# Nanobody substitutions against a Sanguibacter YbaB/EbfC family protein

Target sequence: MTTGSEAYLAAQQQIASWVEQAQRQEAAAYAVQSRIEALTVDRWSPHRELRVVVDHAGMLADVEITERALGLGPHALSRVLMDTLRGARATLREAAIAAAVEVEGRDSPLARSLSQEYRTTLGADGPAPDAPEDHPTL

Starting nanobody: EVQLVESGGGLVQAGESLRLSCAASGSDISTALLGWYRQPPGKQREGVAAIMFIGITFYAESVKGRFAISKANAKNTVYLQMNSLRPEDTAVYYCKVFQGGVDYWGQGTQVTVSS

This is the structural model for those sequences.
């Protein structure tokens, strides 16, 4: 009976698909981790008063302060620094999500999980009141 | 030099719980991919659970809902909470740290679950 043979082959293909899917998920996690570990974001303030560098975890790794920044008062300097850092962290978030999409494709479960986790960890989703939105299309 | 020391293994009865710990030294695990693997008697080593640096967790289908991976970055330690243990969970459990493209393995801790 060809019906019995067809049912057996379908079951074998399903089992192979589940095993292959599990192996693919593990490999994807490692590939994404390796890409994210390599990320850094280097961002200048709008008028190049200062530059920040953040590592893949969003931690501030370096700050370069220029003569232009020294002309600001303390409060303005602090705001420019925090705004620049916030922008760098937003860029990092988009780069990490893009890494998962590159590895798994547009329907990446890992990209969805990363998007959720980065919103809670790195924050900064509010609209920019005085500048065009630079966020990558989400 | 990266060193990983597992602890918390032992002999338990089915239905009981155990908590495994893996303390790392020589590396800051806060940015690493951390995992637990196990090798049952006479079988190949298999993945159990993993946690990415940002908190995303993964589980083998056979342990979902029963096991939970977590970490404490301040203690440089990864944990595996194992609930509702079954005899088929008997294995040597290993922690793994993947960082900078390199795998680092612990020496393993025995978990034995009796009927």
């Amino acid at each position: 009976m060809t019906t019995g043979s067809e049912a057996y082959l379908a079951a074998q293909q399903q089992i192979a698909s589940w095993v292959e899917q599990a192996q693919r998920q593990e490999a994807a996690a490692y590939a994404v981790q390796s890409r994210i570990e390599a990320l850094t974001v280097d961002r200048w303030s709008p008028h190049r008063e200062l530059r920040v560098v953040v590592d893949h975890a969003g931690m501030l790794a370096d700050v370069e302060i220029t003569e232009r920044a020294l002309g600001l008062g303390p409060h303005a300097l602090s705001r420019v620094l925090m705004d620049t850092l916030r922008g760098a962290r937003a860029t990092l978030r988009e780069a990490a999500i893009a890494a998962a999409v590159e590895v798994e494709g547009r329907d990446s479960p890992l990209a969805r999980s990363l998007s959720q986790e980065y919103r809670t960890t790195l924050g900064a989703d509010g609209p920019a009141p005085d500048a065009p939105e630079d966020h990558p299309t989400l | 030099e990266v060193q990983l020391v597992e602890s918390g293994g032992g002999l338990v009865q089915a239905g009981e719980s155990l908590r495994l710990s893996c303390a790392a030294s020589g590396s800051d695990i806060s940015t690493a991919l951390l995992g637990w693997y196990r090798q049952p008697p006479g079988k190949q080593r298999e993945g159990v659970a993993a946690i990415m640096f940002i908190g995303i967790t993964f589980y083998a289908e056979s342990v979902k809902g029963r096991f939970a991976i977590s970490k404490a970055n301040a203690k440089n330690t990864v944990y595996l909470q194992m609930n509702s243990l079954r005899p088929e969970d008997t294995a040597v459990y290993y922690c793994k740290v993947f960082q900078g493209g390199v795998d680092y393995w612990g020496q393993g801790t025995q978990v034995t679950v009796s009927s």

The target was a YbaB/EbfC DNA-binding family protein from Sanguibacter, possibly a single domain of it. The site comprised helical residues within 25–37 and 92–104, helical Tyr118, and loop residues His56 and Ala57.

All structures and binding changes were predicted computationally, and none was confirmed by measurement. Numbering is sequential along each chain, not by an antibody scheme, and substitutions always refer to the nanobody. The starting design, the first lead, could not be placed reliably on the target.

## Phe58→Tyr + Gly100→Asn

The takeaway for Phe58→Tyr + Gly100→Asn was that predicted binding deteriorated. The variant added a hydroxyl in CDR2 and an amide in CDR3. Like the start, it lacked a dependable pose, so contacts offered no explanation.

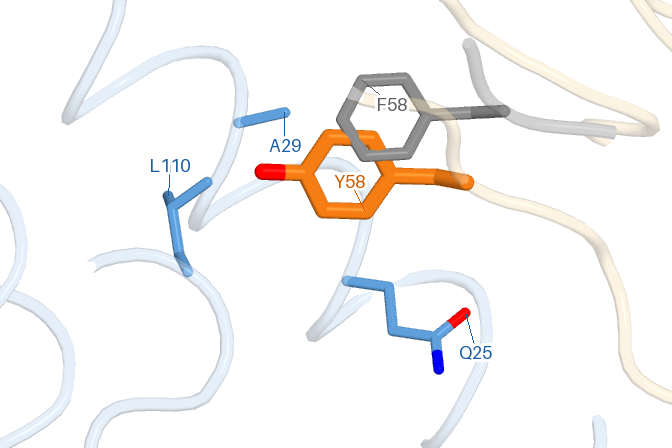
Phe58→Tyr with target Gln25, Ala29 and Leu110; in close-ups, old side chains are gray, new ones orange and target residues blue. Each close-up shows one of several predicted models, with close polar atoms joined by dashes; the description keeps to bonds found in a majority of the models.

## Ile54→Tyr + Lys96→Ile

Ile54→Tyr + Lys96→Ile was predicted to impair binding. CDR2 gained an aromatic ring and CDR3 lost a positive charge. Placement stayed uncertain, and neither substitution could be singled out.

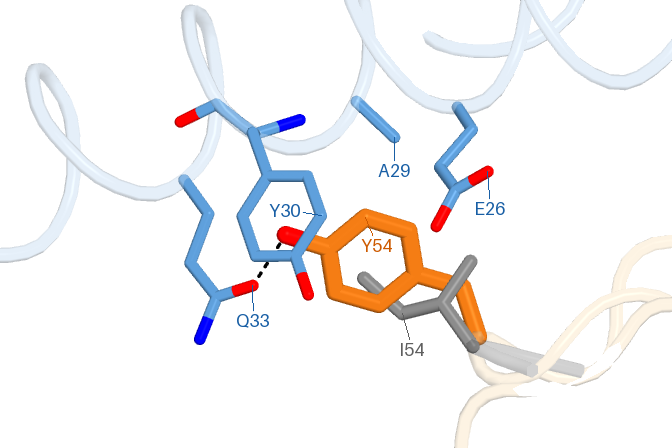
Ile54→Tyr with target Glu26, Ala29, Tyr30 and Gln33, the old binder laid onto the new pose.

## Thr31→Gln + Phe53→Asn

Thr31→Gln + Phe53→Asn was a predicted loss for binding. It lengthened a polar CDR1 side chain and replaced a CDR2 ring with a small amide, again leaving no trustworthy interface to interpret.

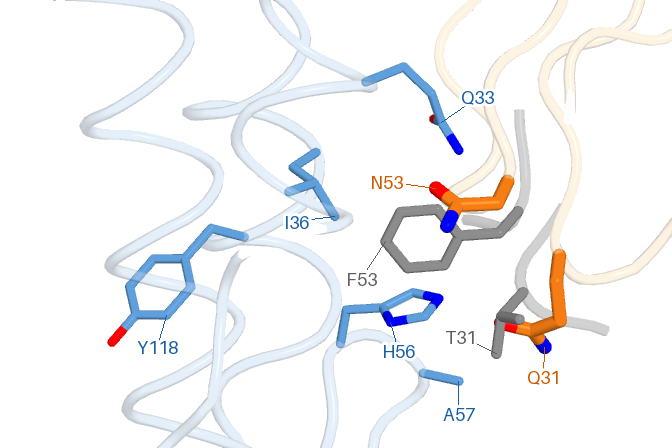
Thr31→Gln and Phe53→Asn with target Gln33, Ile36, His56, Ala57 and Tyr118.

## Phe58→Leu

For Phe58→Leu, computed binding held steady. The smaller hydrophobic side chain grazed target Gln25 and Ala29, apparently too lightly to matter. The start remained the current lead.

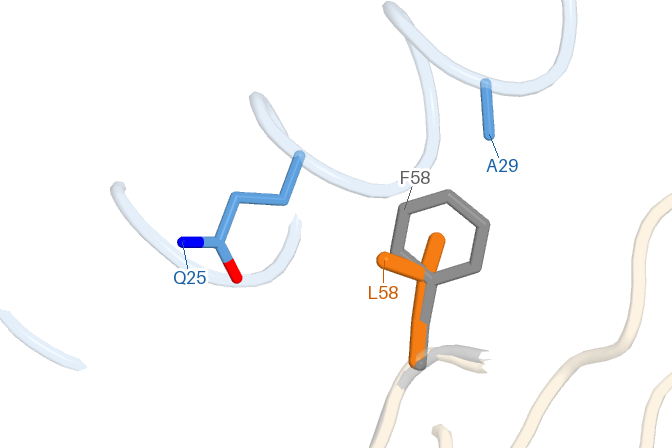
Phe58→Leu with target Gln25 and Ala29, the old binder laid onto the new pose.

## Ala32→Gly + Ile54→Tyr

Ala32→Gly + Ile54→Tyr was predicted to improve binding. A credible pose emerged, with CDR1 Gly32 brushing target Gln33 and Tyr54 resting against target Leu122. The ring may have supplied useful hydrophobic surface while glycine freed the backbone. Tyr54 had also appeared in an unfavorable pair, so it could not take the credit alone. This became the current lead.

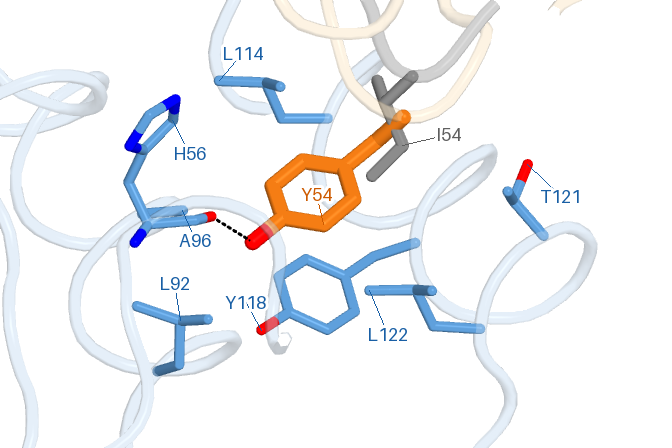
Ile54→Tyr with target His56, Leu92, Ala96, Leu114, Tyr118 and Leu122.

## Leu33→Ile + Asp103→Gly

Leu33→Ile + Asp103→Gly was a large predicted loss. In the current lead, CDR1 Leu33 lay against target Ala29, Tyr30 and Gln33, while CDR3 Asp103 packed against and hydrogen-bonded to target Tyr30. The variant had no reliable pose. Moving the side-chain branch and deleting the carboxylate may each have disturbed this patch.

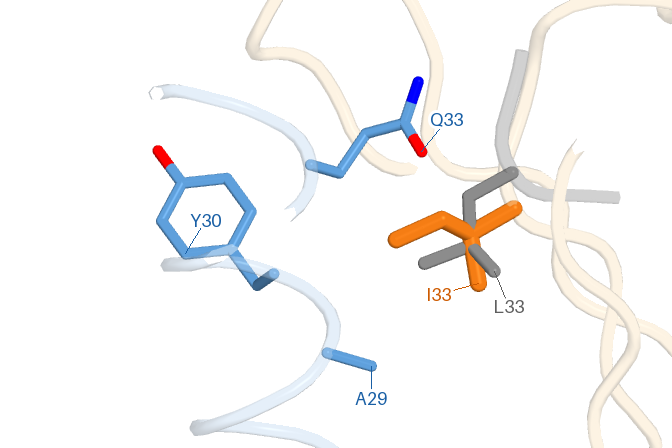
Leu33→Ile with target Ala29, Tyr30 and Gln33.

## Leu33→Arg + Tyr54→Phe

With Leu33→Arg + Tyr54→Phe, predicted binding deteriorated sharply, and placement became uncertain. Arginine put a long, charged chain where leucine had covered target Ala29, Tyr30 and Gln33. Phenylalanine kept the ring that had met target Leu122, minus its hydroxyl. The charge seemed the likelier problem, but was not tested alone.

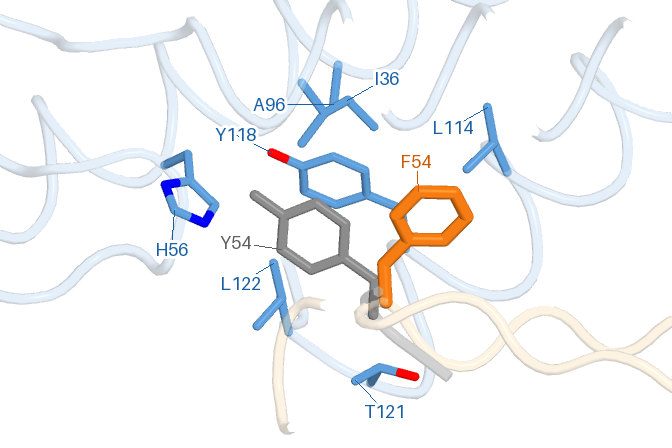
Tyr54→Phe with target Ile36, His56, Ala96, Leu114, Tyr118 and Leu122, the variant laid onto the earlier pose.

## Phe58→Met

Phe58→Met was expected to make essentially no difference to binding. In a shifted pose, methionine kept phenylalanine's contact with target Leu110 and also reached target Ala29. One hydrophobic group apparently stood in for another, and the current lead was retained.

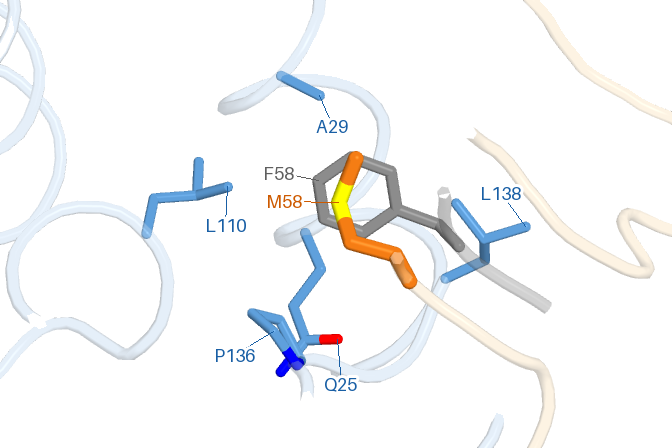
Phe58→Met with target Gln25, Ala29, Leu110, Pro136 and Leu138.

## Phe53→Met

Phe53→Met was a predicted gain for binding. Phenylalanine had pressed against target Ile36 and His56, which methionine only skimmed. The nanobody shifted: Tyr54 gained packing against target Arg93, and Thr31 lost a hydrogen bond to target His56. The flexible side chain may have allowed better seating overall. This became the current lead.

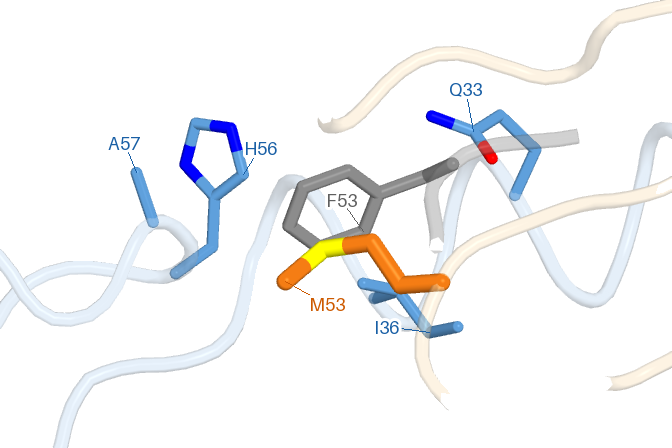
Phe53→Met with target Gln33, Ile36, His56 and Ala57.

## Phe58→Met + Phe98→Leu

The takeaway for Phe58→Met + Phe98→Leu was a steep fall in predicted binding. The pose moved, with Met58 keeping target Ala29 and adding target Leu110. CDR3 Leu98 met target Tyr30 and Gln33, just as phenylalanine had. These contacts did not explain the decline.

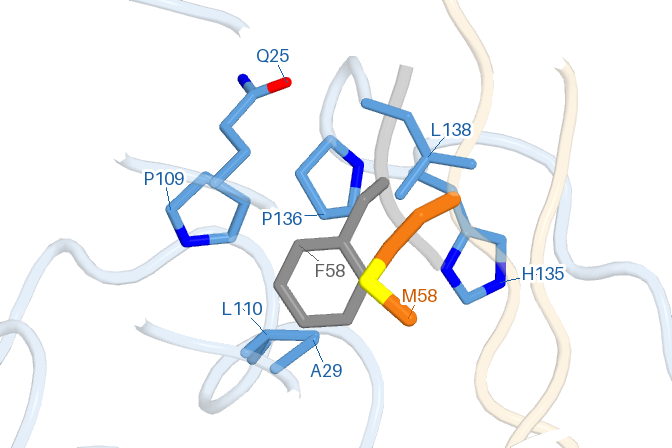
Phe58→Met with target Gln25, Ala29, Pro109, Leu110, His135, Pro136 and Leu138.

## Met52→Phe + Phe98→Leu

Met52→Phe + Phe98→Leu severely impaired modelled binding. CDR2 Met52 had packed against target Val32 and Gln33, and Phe98 against target Tyr30 and Gln33. Reshaping both partners of that glutamine left no dependable pose.

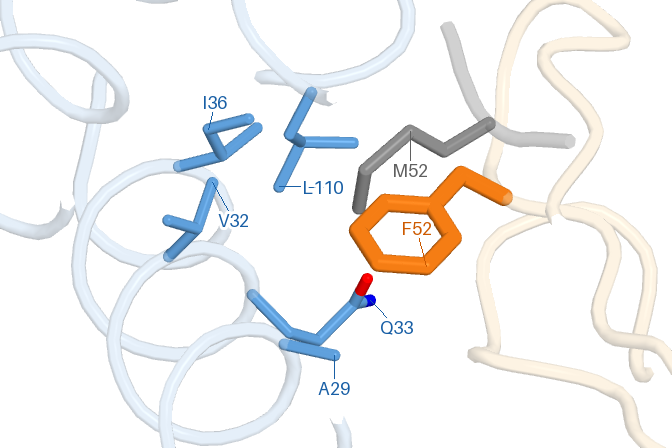
Met52→Phe with target Ala29, Val32, Gln33, Ile36 and Leu110.

## Met52→Phe

Met52→Phe alone was a large predicted loss. Methionine's packing on target Val32 and Gln33 gave way to glancing contact with target Ala29 and Gln33. As the pose shifted, Met53 settled against target Ile36, but Phe58 left target Ala29. The rigid ring apparently fitted poorly among these particular neighbors.

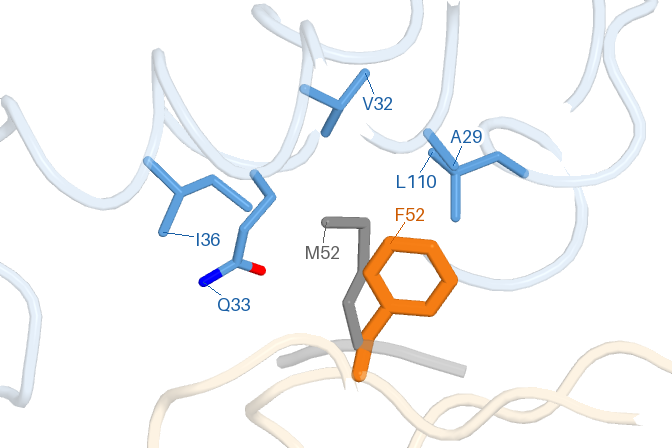
Met52→Phe with target Ala29, Val32, Gln33, Ile36 and Leu110.

## Gly55→Gln + Phe98→Thr + Asp103→Met

For Gly55→Gln + Phe98→Thr + Asp103→Met, computed binding deteriorated greatly, and the pose became unreliable. CDR2 Gly55 had only brushed target Glu117, whereas Phe98 and Asp103 both engaged target Tyr30. Threonine offers little hydrophobic surface and methionine cannot replace a carboxylate's hydrogen bonding, so the CDR3 changes were plausible causes.

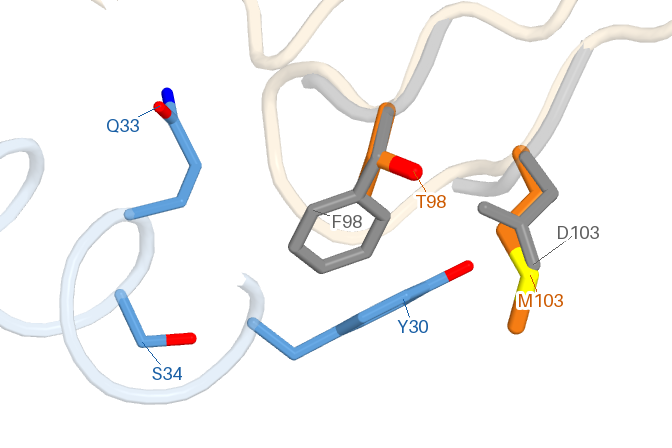
Phe98→Thr and Asp103→Met with target Tyr30, Gln33 and Ser34, the variant laid onto the earlier pose.

## Met53→Phe + Tyr54→Ile + Gly100→Arg

Met53→Phe + Tyr54→Ile + Gly100→Arg was predicted to impair binding. In a shifted pose, Phe53 packed more extensively than methionine, against target Gln33, Ile36, His56 and Ala57. Position 54 traded target Arg93 and Ala96 for Glu117 and Tyr118. Arg100 kept the backbone hydrogen bond to target Glu37, which needs no side chain.

Elsewhere, Thr31 swapped target Ala57 for His56, and Ile56 gained target Leu110. Met52 lost its packing on target Gln33, as did Asp103 on target Tyr30, and these losses may have outweighed the additions.

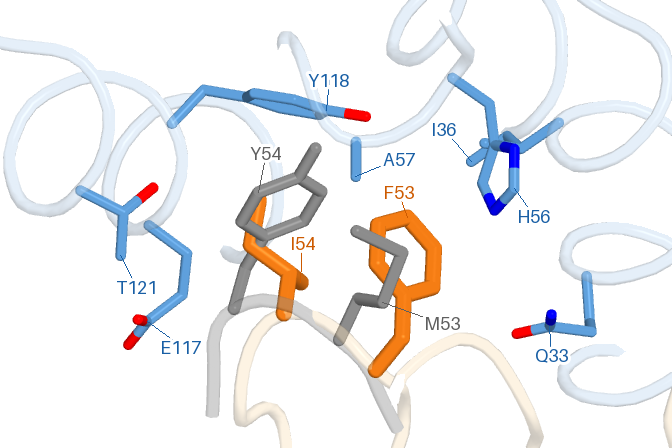
Met53→Phe and Tyr54→Ile with target Gln33, Ile36, His56, Ala57, Glu117 and Tyr118, the old binder laid onto the new pose.

## Ile56→Pro + Phe98→Met

Ile56→Pro + Phe98→Met was a major predicted loss, with no credible pose. Ile56 had made only faint contact with target Leu110 and Ser113, but proline could have distorted CDR2. Methionine also replaced the ring lying against target Tyr30 and Gln33. The two effects could not be separated.

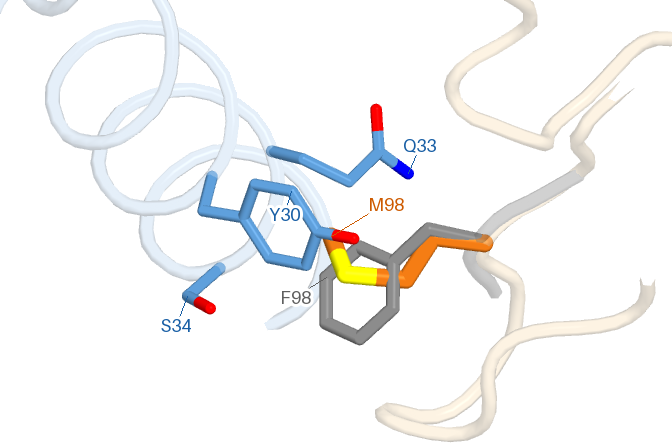
Phe98→Met with target Tyr30, Gln33 and Ser34, the variant laid onto the earlier pose.

## Met52→Phe + Phe58→Met + Phe98→Leu

The takeaway for Met52→Phe + Phe58→Met + Phe98→Leu was that predicted binding improved. In a shifted pose, Phe52 kept methionine's target partners Val32 and Gln33 and added Ala29, Ile36 and Ala100. Met58 extended beyond target Ala29 to Gln25 and Val103, while Leu98 preserved packing on target Tyr30 and Gln33. Thr31 gained target His56, Tyr54 and Ile56 both reached target Ile97, and Leu33 lost target Tyr30.

Omitting either Phe52 or Met58 from this combination had given large predicted losses, suggesting that flexible Met58 let the new ring settle between the helices. Whether Leu98 was needed remained untested. This became the current lead.

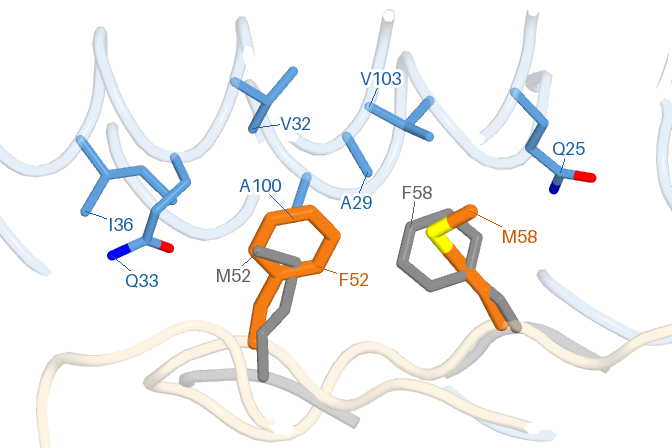
Met52→Phe and Phe58→Met with target Gln25, Ala29, Val32, Gln33, Ile36, Ala100 and Val103.

## The resulting design

The best design overall carried Ala32→Gly + Met52→Phe + Phe53→Met + Ile54→Tyr + Phe58→Met + Phe98→Leu. Its predicted binding was far better than the start's, with moderate confidence in the modelled interface.

Final nanobody: EVQLVESGGGLVQAGESLRLSCAASGSDISTGLLGWYRQPPGKQREGVAAIFMYGITMYAESVKGRFAISKANAKNTVYLQMNSLRPEDTAVYYCKVLQGGVDYWGQGTQVTVSS

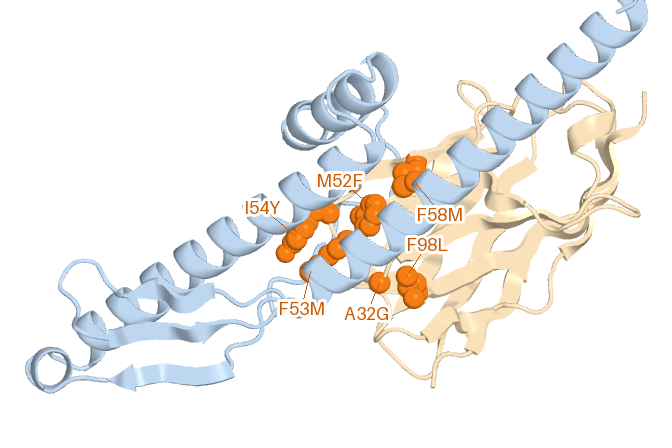
The final complex, target pale blue and nanobody pale orange, with side chains differing from the start as orange spheres.

## What this target wants from a binder

The predictions favor a hydrophobic CDR2 bridging two helical stretches. On the nanobody, that means aromatic Phe52 against target Ala29, Val32, Gln33, Ile36 and Ala100, paired with flexible Met58 against target Gln25, Ala29 and Val103. Tyr54 covers target Arg93, Ala96 and Ile97, and aliphatic Ile56 meets target Ile97, Ala100, Val101 and Glu104. Methionine is preferred to phenylalanine at 53, beside target Ala57.

Around target Tyr30 and Gln33, the models favor nonpolar leucines at nanobody positions 33 and 98, with charged Lys96 and Asp103 hydrogen-bonding to the tyrosine. Framework Tyr37 hydrogen-bonds to target Glu26, and the backbones of Thr31 and Gly100 to target Gln33 and Glu37, respectively.

The predictions discourage Phe52 or Leu98 without the accompanying substitutions. Replacing Leu33, Lys96 or Asp103, or putting proline at 56, also looks risky, though each was tried only in combination. Above all, they favor choosing positions 52, 58 and 98 together, since substitutions that were neutral or unfavorable singly or in pairs became favorable as a set.